# Side-chain replacements in a minibinder against a DUF2789 domain-containing protein

The site on this DUF2789 domain-containing protein posed a mixed chemical problem. Acidic and hydrophobic side chains lay close together on a helix, flanked by loops with charges and backbone groups of their own. A binder had to cover the nonpolar surface while compensating the polar groups for any water they lost.

Target sequence: MQAPIHSLPALFKQLGLPAEPADIEKFVSSHSPLKADLRLDKAFFWTPSQADFLREEILEDADWAEVVDQLNLMLRTKPITGAKN

Starting minibinder, 92 residues: SAKLALLRVVAEKIRKTDELIRALSPISDQARIRLEQFKTLLREALARGLAGDTDDEVEEAGKAIETVFERRVKREKRRAKRALKEKLKAAQ

Folding the sequences together gives this model.
């Protein structure tokens, strides 16, 4: 049994960000929604190094591209609302 | 309605993903695996999009899904063209 080689928490660690599920949720809620026409790597909240990594992974068909798609969707859609009461 | 339109968009993208899986599986098992996982992402994005409070939120979710889908399809087709080219070279 094998999870994807690269996971969302692993991507956050790669970016130098806190990678626990609650940390990821906070990151997504803090920065969503991105406008549909804004490319992920162009968002204002990345450091230059983070932006370069995301751009390279997207442009080079790298192993992270699938996980970046996952993050992309999360940043552009509303979190599932069970937590709102 | 915006939510009905979102449902239709996601159903279409899942169907197209299944078509792509059938086309690419003989070339690349990794493409099959990635695209099966992509269907799960589409279902999750649908659930989040349906949680939208306004028509605008639901419509933006649909646009995001279309953008990511188009990019994923282009990437998988590019990867498959490389894989097929390598297979054809090896056969000659």
């Amino acid at each position: 049994m094998q999870a994807p080689i690269h996971s969302l928490p692993a991507l956050f660690k790669q970016l130098g960000l806190p990678a626990e599920p609650a940390d990821i949720e906070k990151f997504v809620s803090s920065h969503s929604p991105l406008k549909a026409d804004l490319r992920l790597d162009k968002a204002f909240f990345w450091t230059p190094s983070q932006a370069d990594f995301l751009r390279e992974e997207i442009l080079e068909d790298a192993d992270w591209a699938e996980v970046v798609d996952q993050l992309n969707l999360m940043l552009r859609t509303k979190p599932i609302t069970g937590a709102k009461n | 309605s915006a939510k009905l339109a979102l449902l239709r968009v996601v159903a279409e993208k899942i169907r197209k993903t299944d078509e792509l899986i059938r086309a690419l599986s003989p070339i690349s098992d990794q493409a099959r695996i990635r695209l099966e996982q992509f269907k799960t992402l589409l279902r999750e994005a649908l659930a989040r999009g349906l949680a939208g409070d306004t028509d605008d939120e639901v419509e933006e979710a649909g646009k995001a899904i279309e953008t990511v889908f188009e990019r994923r399809v282009k990437r998988e087709k590019r990867r498959a063209k490389r894989a097929l080219k390598e297979k054809l070279k090896a056969a000659q």

All structures and binding outcomes described here were computed, and none was measured.

The binder met the target mainly through its second and third helices. Each variant made one replacement in the incumbent, the best design up to that point, and was compared with it. A replacement was carried forward only when its variant became the incumbent.

## Variant 1: p.Glu60Asn

Binder Glu60, in the third helix, only grazed target Lys35 and Ala36. With asparagine in its place, the design was a better predicted binder and became the incumbent.

Asn60 rested against both residues and hydrogen-bonded to the backbone of target Leu34, Ala36 and Arg76. A short amide, able to donate as well as accept hydrogen bonds, probably suited this backbone better than a carboxylate did.

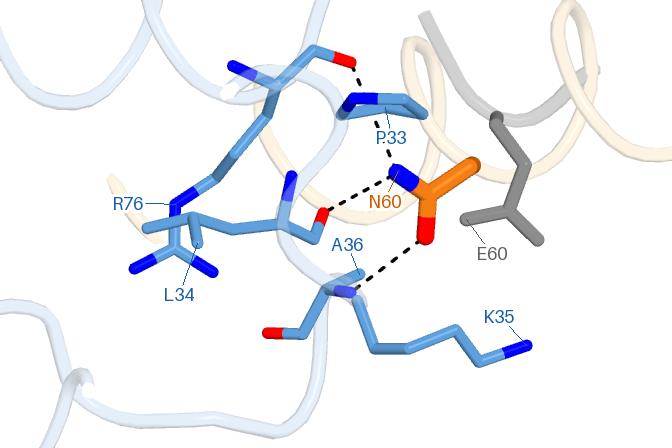
The p.Glu60Asn replacement, with the old side chain gray, the new one orange, and target Pro33, Leu34, Lys35, Ala36 and Arg76 blue. Only one of the repeated predictions is pictured each time, with dashes for its possible hydrogen bonds; the description keeps to bonds found in a majority of the models.

## Variant 2: p.Arg71Glu

This replacement reversed the charge of binder Arg71, a third-helix residue lying against target Ile58. The predicted effect was negative.

Glu71 found no steady partner, and binder Asn60 lost its hydrogen bonds to target Leu34 and Ala36 and its packing on Lys35. Shorter reach and a negative charge near an acidic surface may both have contributed.

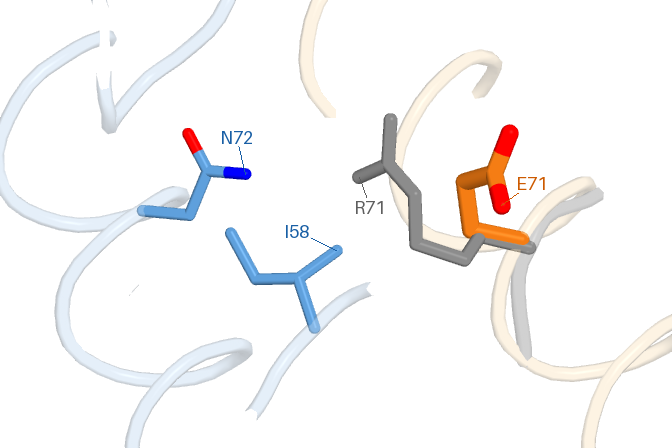
The p.Arg71Glu replacement with target Ile58 and Asn72.

## Variant 3: p.Gly52Phe

Phenylalanine replaced Gly52, a binder loop residue that brushed target Lys78. The variant was superior by the score and became the incumbent.

Phe52 packed against target Pro33, Thr77 and Lys78. Binder Arg48 gained a backbone hydrogen bond with that lysine, although it and binder Leu41 lost some packing elsewhere. The benefit could have come from the added contacts or simply from removing a flexible glycine.

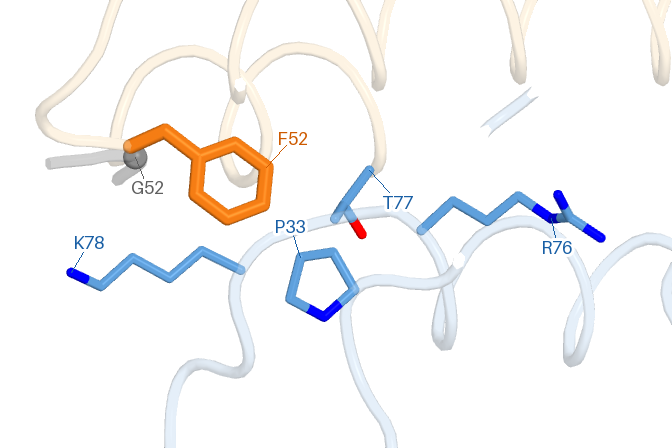
The p.Gly52Phe replacement with target Pro33, Arg76, Thr77 and Lys78.

## Variant 4: p.Arg79Tyr

In the third helix, binder Arg79 formed a salt bridge with target Glu66 and a hydrogen bond to the backbone of target Ala62. Tyrosine here gave a far poorer predicted binder.

Tyr79 merely skimmed target Asp61 and Ala62, and binder Arg72 and Arg75 also lost contacts with Glu66. A neutral ring apparently could not sustain this charged network.

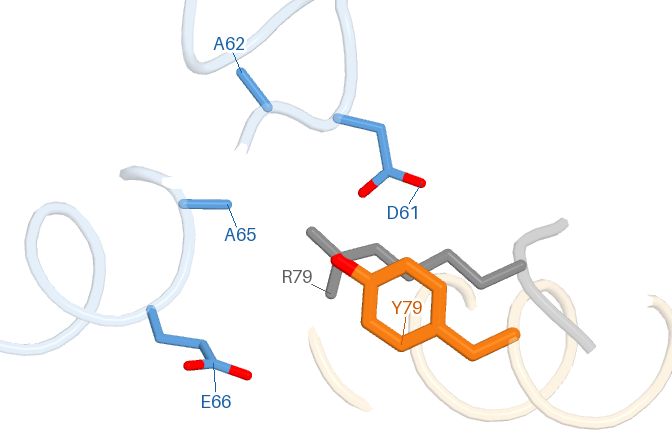
The p.Arg79Tyr replacement with target Asp61, Ala62, Ala65 and Glu66.

## Variant 5: p.Ala61Tyr

Binder Ala61, in the third helix, lightly touched target Arg76 and Thr77 before it was enlarged to tyrosine. The predicted effect was strongly negative.

Tyr61 pressed against both residues, but binder Ala45 lost target Leu73, and binder Arg48 lost its hold on target Lys78. The bulky ring may have displaced part of the neighbouring second helix.

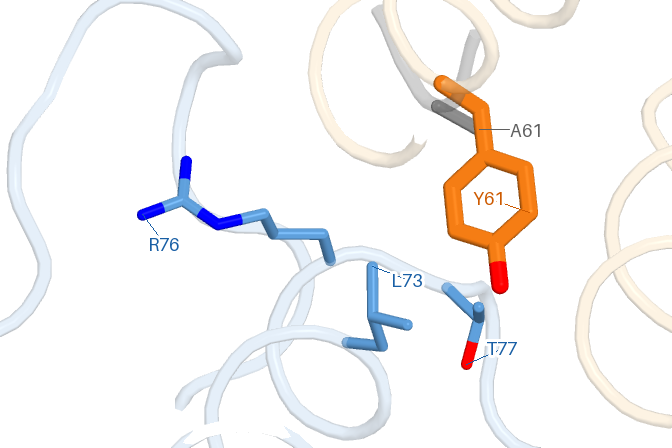
The p.Ala61Tyr replacement with target Leu73, Arg76 and Thr77.

## Variant 6: p.Glu76Thr

Threonine replaced binder Glu76, whose position in the third helix put it near the like charge of target Glu66. The variant was inferior by the score.

Thr76 made no lasting target contact, and binder Arg78 lost its salt bridge to target Asp61. Any relief of repulsion seemed to be outweighed, perhaps because the glutamate had helped to organise the binder's own basic side chains.

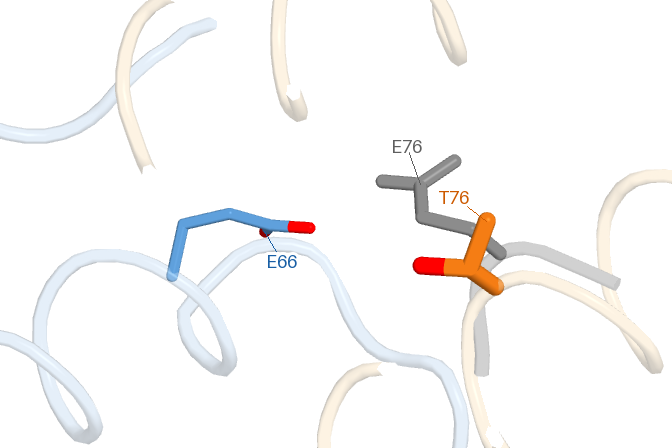
The p.Glu76Thr replacement with target Glu66.

## Variant 7: p.Glu76Lys

The same binder glutamate, still close to target Glu66, was changed to lysine. This design was a much poorer predicted binder.

Lys76 formed a salt bridge with Glu66, while binder Arg75 lost its own. The lysine may have competed for an acid that already had partners, adding positive charge to a helix crowded with it.

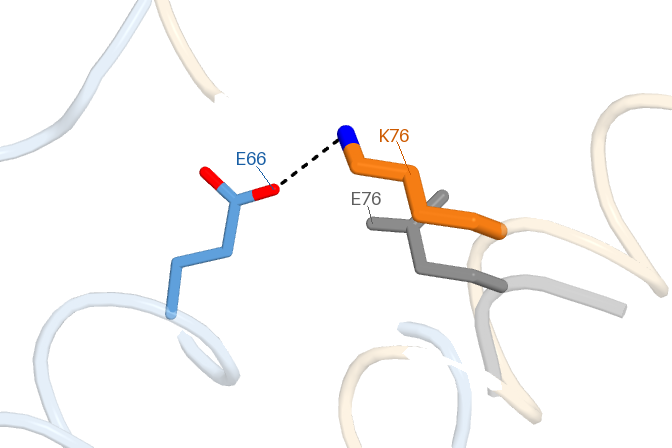
The p.Glu76Lys replacement with target Glu66.

## Variant 8: p.Asp53Thr

Asp53, in the binder's loop, held a salt bridge with target Lys78. Exchanging it for threonine left predicted binding about the same, and the incumbent stayed.

Thr53 had no persistent target contact. The bridge was probably worth little, as is common for ion pairs exposed to water.

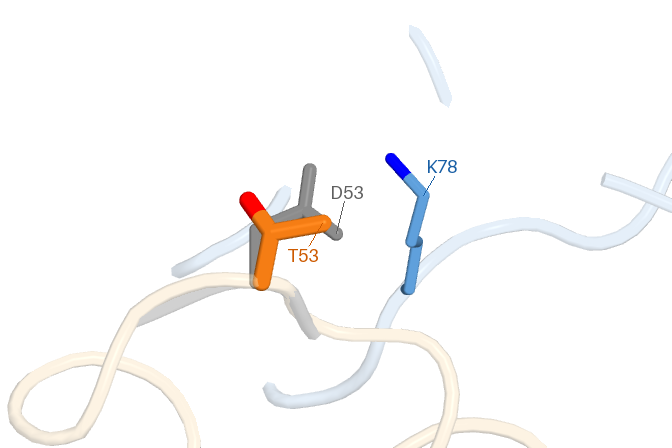
The p.Asp53Thr replacement with target Lys78.

## Variant 9: p.Glu44Met

Methionine replaced binder Glu44, a second-helix residue without a steady target partner. The predicted effect was neutral.

Met44 just reached target Met74, and binder Leu41 regained packing against target Asp69 and Leu73. The methionine presumably buried too little nonpolar surface to matter.

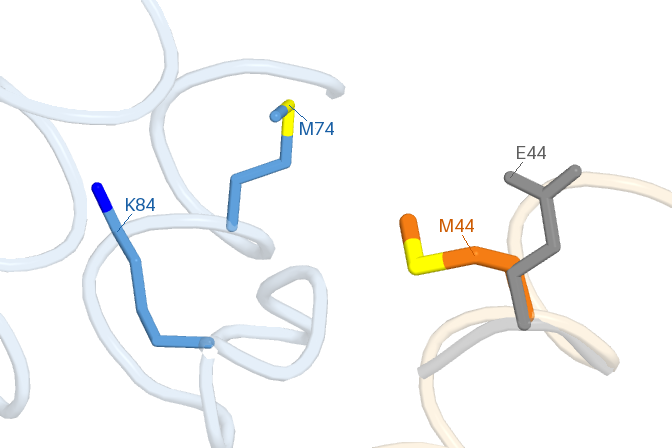
The p.Glu44Met replacement with target Met74 and Lys84.

## Variant 10: p.Arg71Gln

Binder Arg71, resting on target Ile58, was replaced with uncharged glutamine. By the score, the variant was inferior.

Gln71 only brushed target Ile58 and Asn72. Binder Arg48 lost its backbone hydrogen bond with target Lys78, and binder Arg75 its bridge to target Glu66. Since a neutral residue also fell short, repulsion alone was unlikely to explain the earlier glutamate result.

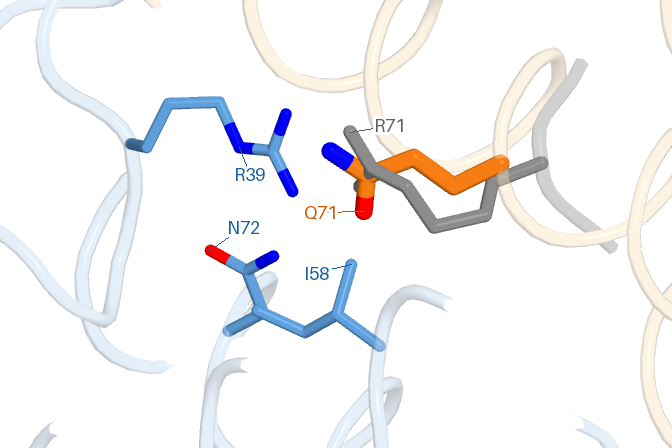
The p.Arg71Gln replacement with target Arg39, Ile58 and Asn72.

## Variant 11: p.Arg78Asn

Binder Arg78, in the third helix, lay against target Asp61 and formed a salt bridge with it. The asparagine variant was about level with the incumbent by the score.

Asn78 kept neither interaction. The bridge may have been redundant, with other binder arginines near the same aspartate.

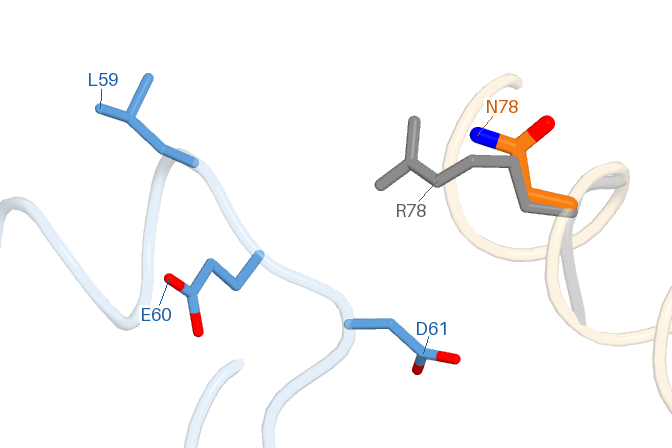
The p.Arg78Asn replacement with target Leu59, Glu60 and Asp61.

## Variant 12: p.Arg48Gln

From the second helix, binder Arg48 contacted target Thr77, Lys78 and Ile80 and shared a backbone hydrogen bond with Lys78. Glutamine in its place made a poorer predicted binder.

Gln48 preserved all of these and added a hydrogen bond to Thr77, with further contacts appearing elsewhere. The contacts therefore did not explain the decline.

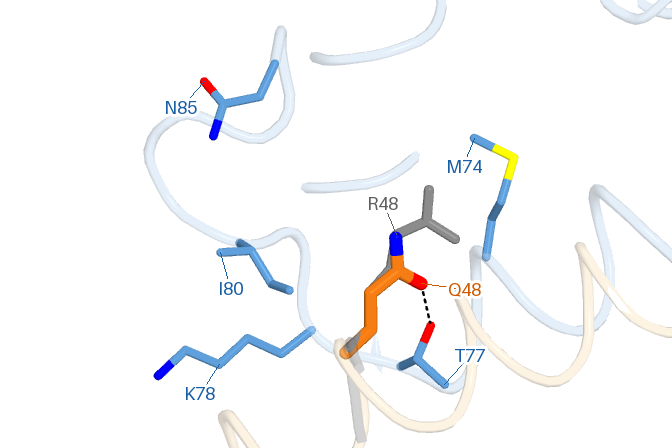
The p.Arg48Gln replacement with target Met74, Thr77, Lys78 and Ile80.

## Variant 13: p.Arg78Lys

Lysine replaced binder Arg78, conserving the charge that paired with target Asp61. Predicted binding was essentially unchanged.

The new lysine made no stable target contact. Together with the asparagine variant, this suggested that neither the bridge nor the charge at this position contributed much.

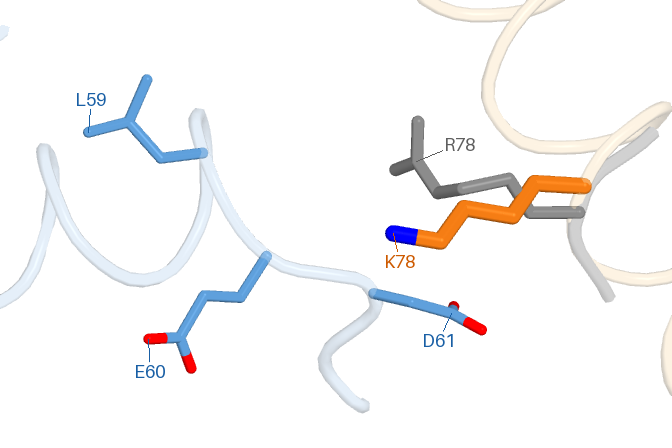
The p.Arg78Lys replacement with target Leu59, Glu60 and Asp61.

## Variant 14: p.Phe52Ala

Binder Phe52, whose ring lay on target Pro33, Thr77 and Lys78, was trimmed to alanine. The predicted effect was positive, and this variant, carrying Asn60 and Ala52, became the incumbent.

Ala52 had no steady target contact. Binder Asn60 regained its hydrogen bond to the backbone of target Arg76, while binder Arg48 traded target Thr77 and Lys78 for Met74. Phenylalanine's earlier advantage may thus have come from restraining the loop, which alanine could do without crowding its neighbours.

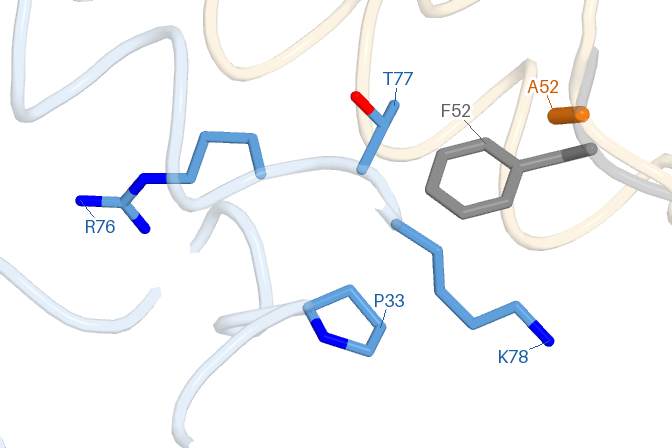
The p.Phe52Ala replacement with target Pro33, Arg76, Thr77 and Lys78.

## Variant 15: p.Asn60Trp

Tryptophan replaced binder Asn60, which hydrogen-bonded to the backbone of target Leu34, Ala36 and Arg76. The variant was far inferior by the score.

Trp60 leaned on target Pro33 and made none of those bonds. The indole was probably too large for this polar niche, and contacts gained by binder Arg48 and Lys63 did not compensate.

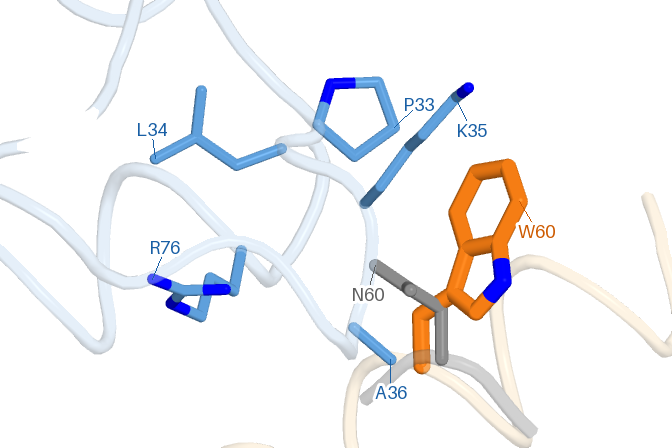
The p.Asn60Trp replacement with target Pro33, Leu34, Lys35, Ala36 and Arg76.

## Variant 16: p.Asn60Gln

Changing binder Asn60 to glutamine moved the amide that bonded to the target backbone outward by one methylene. The predicted effect was large and negative.

Gln60 made only glancing contact with target Pro33 through Ala36 and with Arg76, and the hydrogen bonds disappeared. With the functional group unchanged, side-chain length was the likely cause, since hydrogen bonds depend closely on distance and angle.

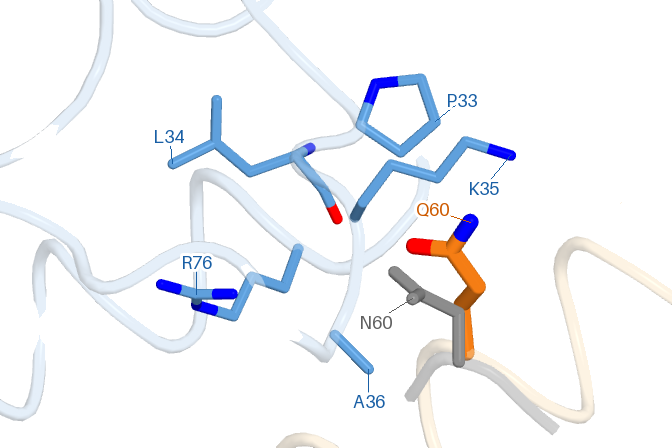
The p.Asn60Gln replacement with target Pro33, Leu34, Lys35, Ala36 and Arg76.

## Variant 17: p.Arg48Leu

In this incumbent, binder Arg48 lay against the hydrophobic target residues Met74 and Ile80. Replacing it with leucine produced a far poorer predicted binder.

Leu48 lost both and settled on target Thr77. A short, branched side chain apparently lacked arginine's reach. Because glutamine had also been inferior, the charged tip may have mattered too.

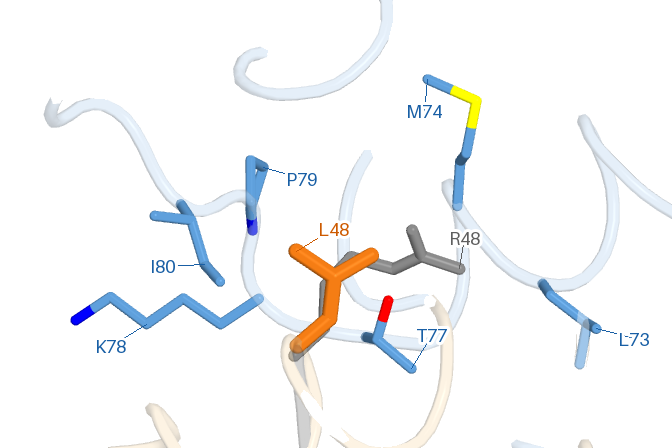
The p.Arg48Leu replacement with target Leu73, Met74, Thr77, Lys78, Pro79 and Ile80.

## Variant 18: p.Ala61Asn

Asparagine replaced binder Ala61, which was in faint contact with target Thr77. The score hardly separated the variant from the incumbent, so alanine stayed.

Asn61 packed against Thr77 without altering other contacts. The position seemed to have room for a modest side chain, though not for tyrosine.

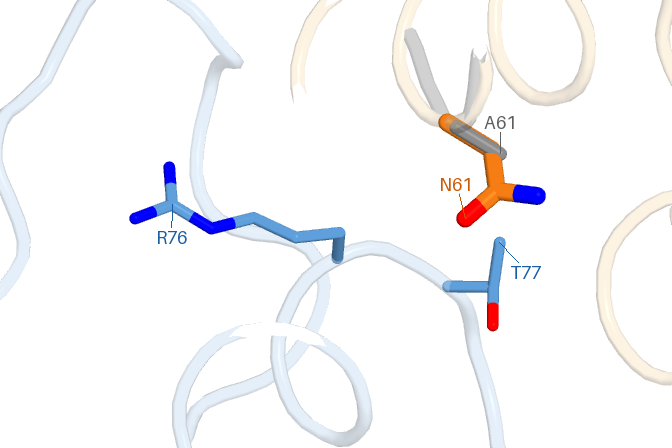
The p.Ala61Asn replacement with target Arg76 and Thr77.

## Variant 19: p.Arg71Gln

Binder Arg71, still against target Ile58, was again changed to glutamine, now in the design carrying Ala52. This time the variant was far inferior by the score.

Gln71 scarcely reached target Asp69. Binder Arg75 lost its bridge to target Glu66, and binder Arg79 its packing on target Asp61. Every replacement of Arg71 had disturbed other contacts, suggesting that it helped to seat the third helix.

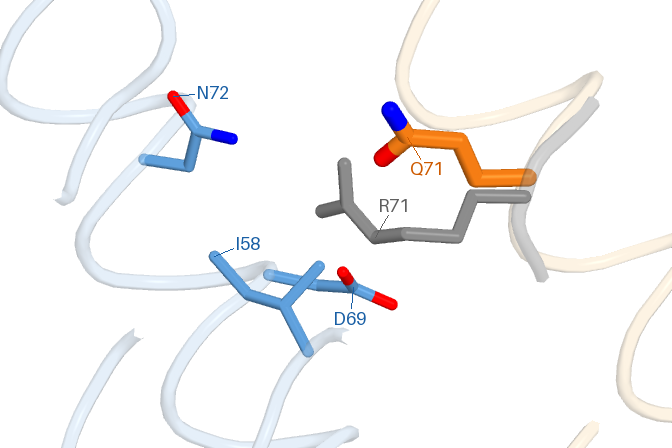
The p.Arg71Gln replacement with target Ile58, Asp69 and Asn72.

## The final design: p.Gly52Ala and p.Glu60Asn

Variant 14 was the best design overall. It was a far better predicted binder than the start, and its interface was modelled with confidence.

Final sequence: SAKLALLRVVAEKIRKTDELIRALSPISDQARIRLEQFKTLLREALARGLAADTDDEVENAGKAIETVFERRVKREKRRAKRALKEKLKAAQ

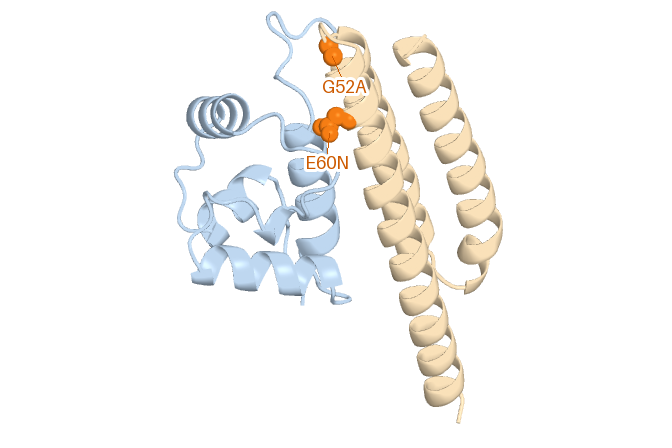
The whole final complex, with the target pale blue, the binder pale orange, and the side chains that differed from the start as orange spheres.

## What the predictions favored for this target

The predictions favored arginines facing the target's acidic Asp61, Glu66 and Asp69. Binder Arg34, Arg72, Arg75, Arg79 and Arg82 supplied the salt bridges, although only Arg79 among them was tested. Binder Leu41, Ala45, Ala64 and Val68, also untested, provided nonpolar packing along the target helix around Leu73.

Binder position 60 called for asparagine, whose short amide fitted the target backbone. Arginine was preferred at position 71, against target Ile58, and at position 48, against target Met74 and Ile80. Alanine did best at binder position 52 and sufficed at 61, while glutamate remained preferable at 76 despite the nearby like charge. Binder positions 44, 53 and 78 were indifferent to the replacements tried.

The predictions disfavored longer side chains at binder position 60, tyrosine at 61 or 79, shorter substitutes for arginine at 48 or 71, and threonine or especially lysine at 76. A new contact was an unreliable guide by itself, because it often came at the expense of contacts nearby.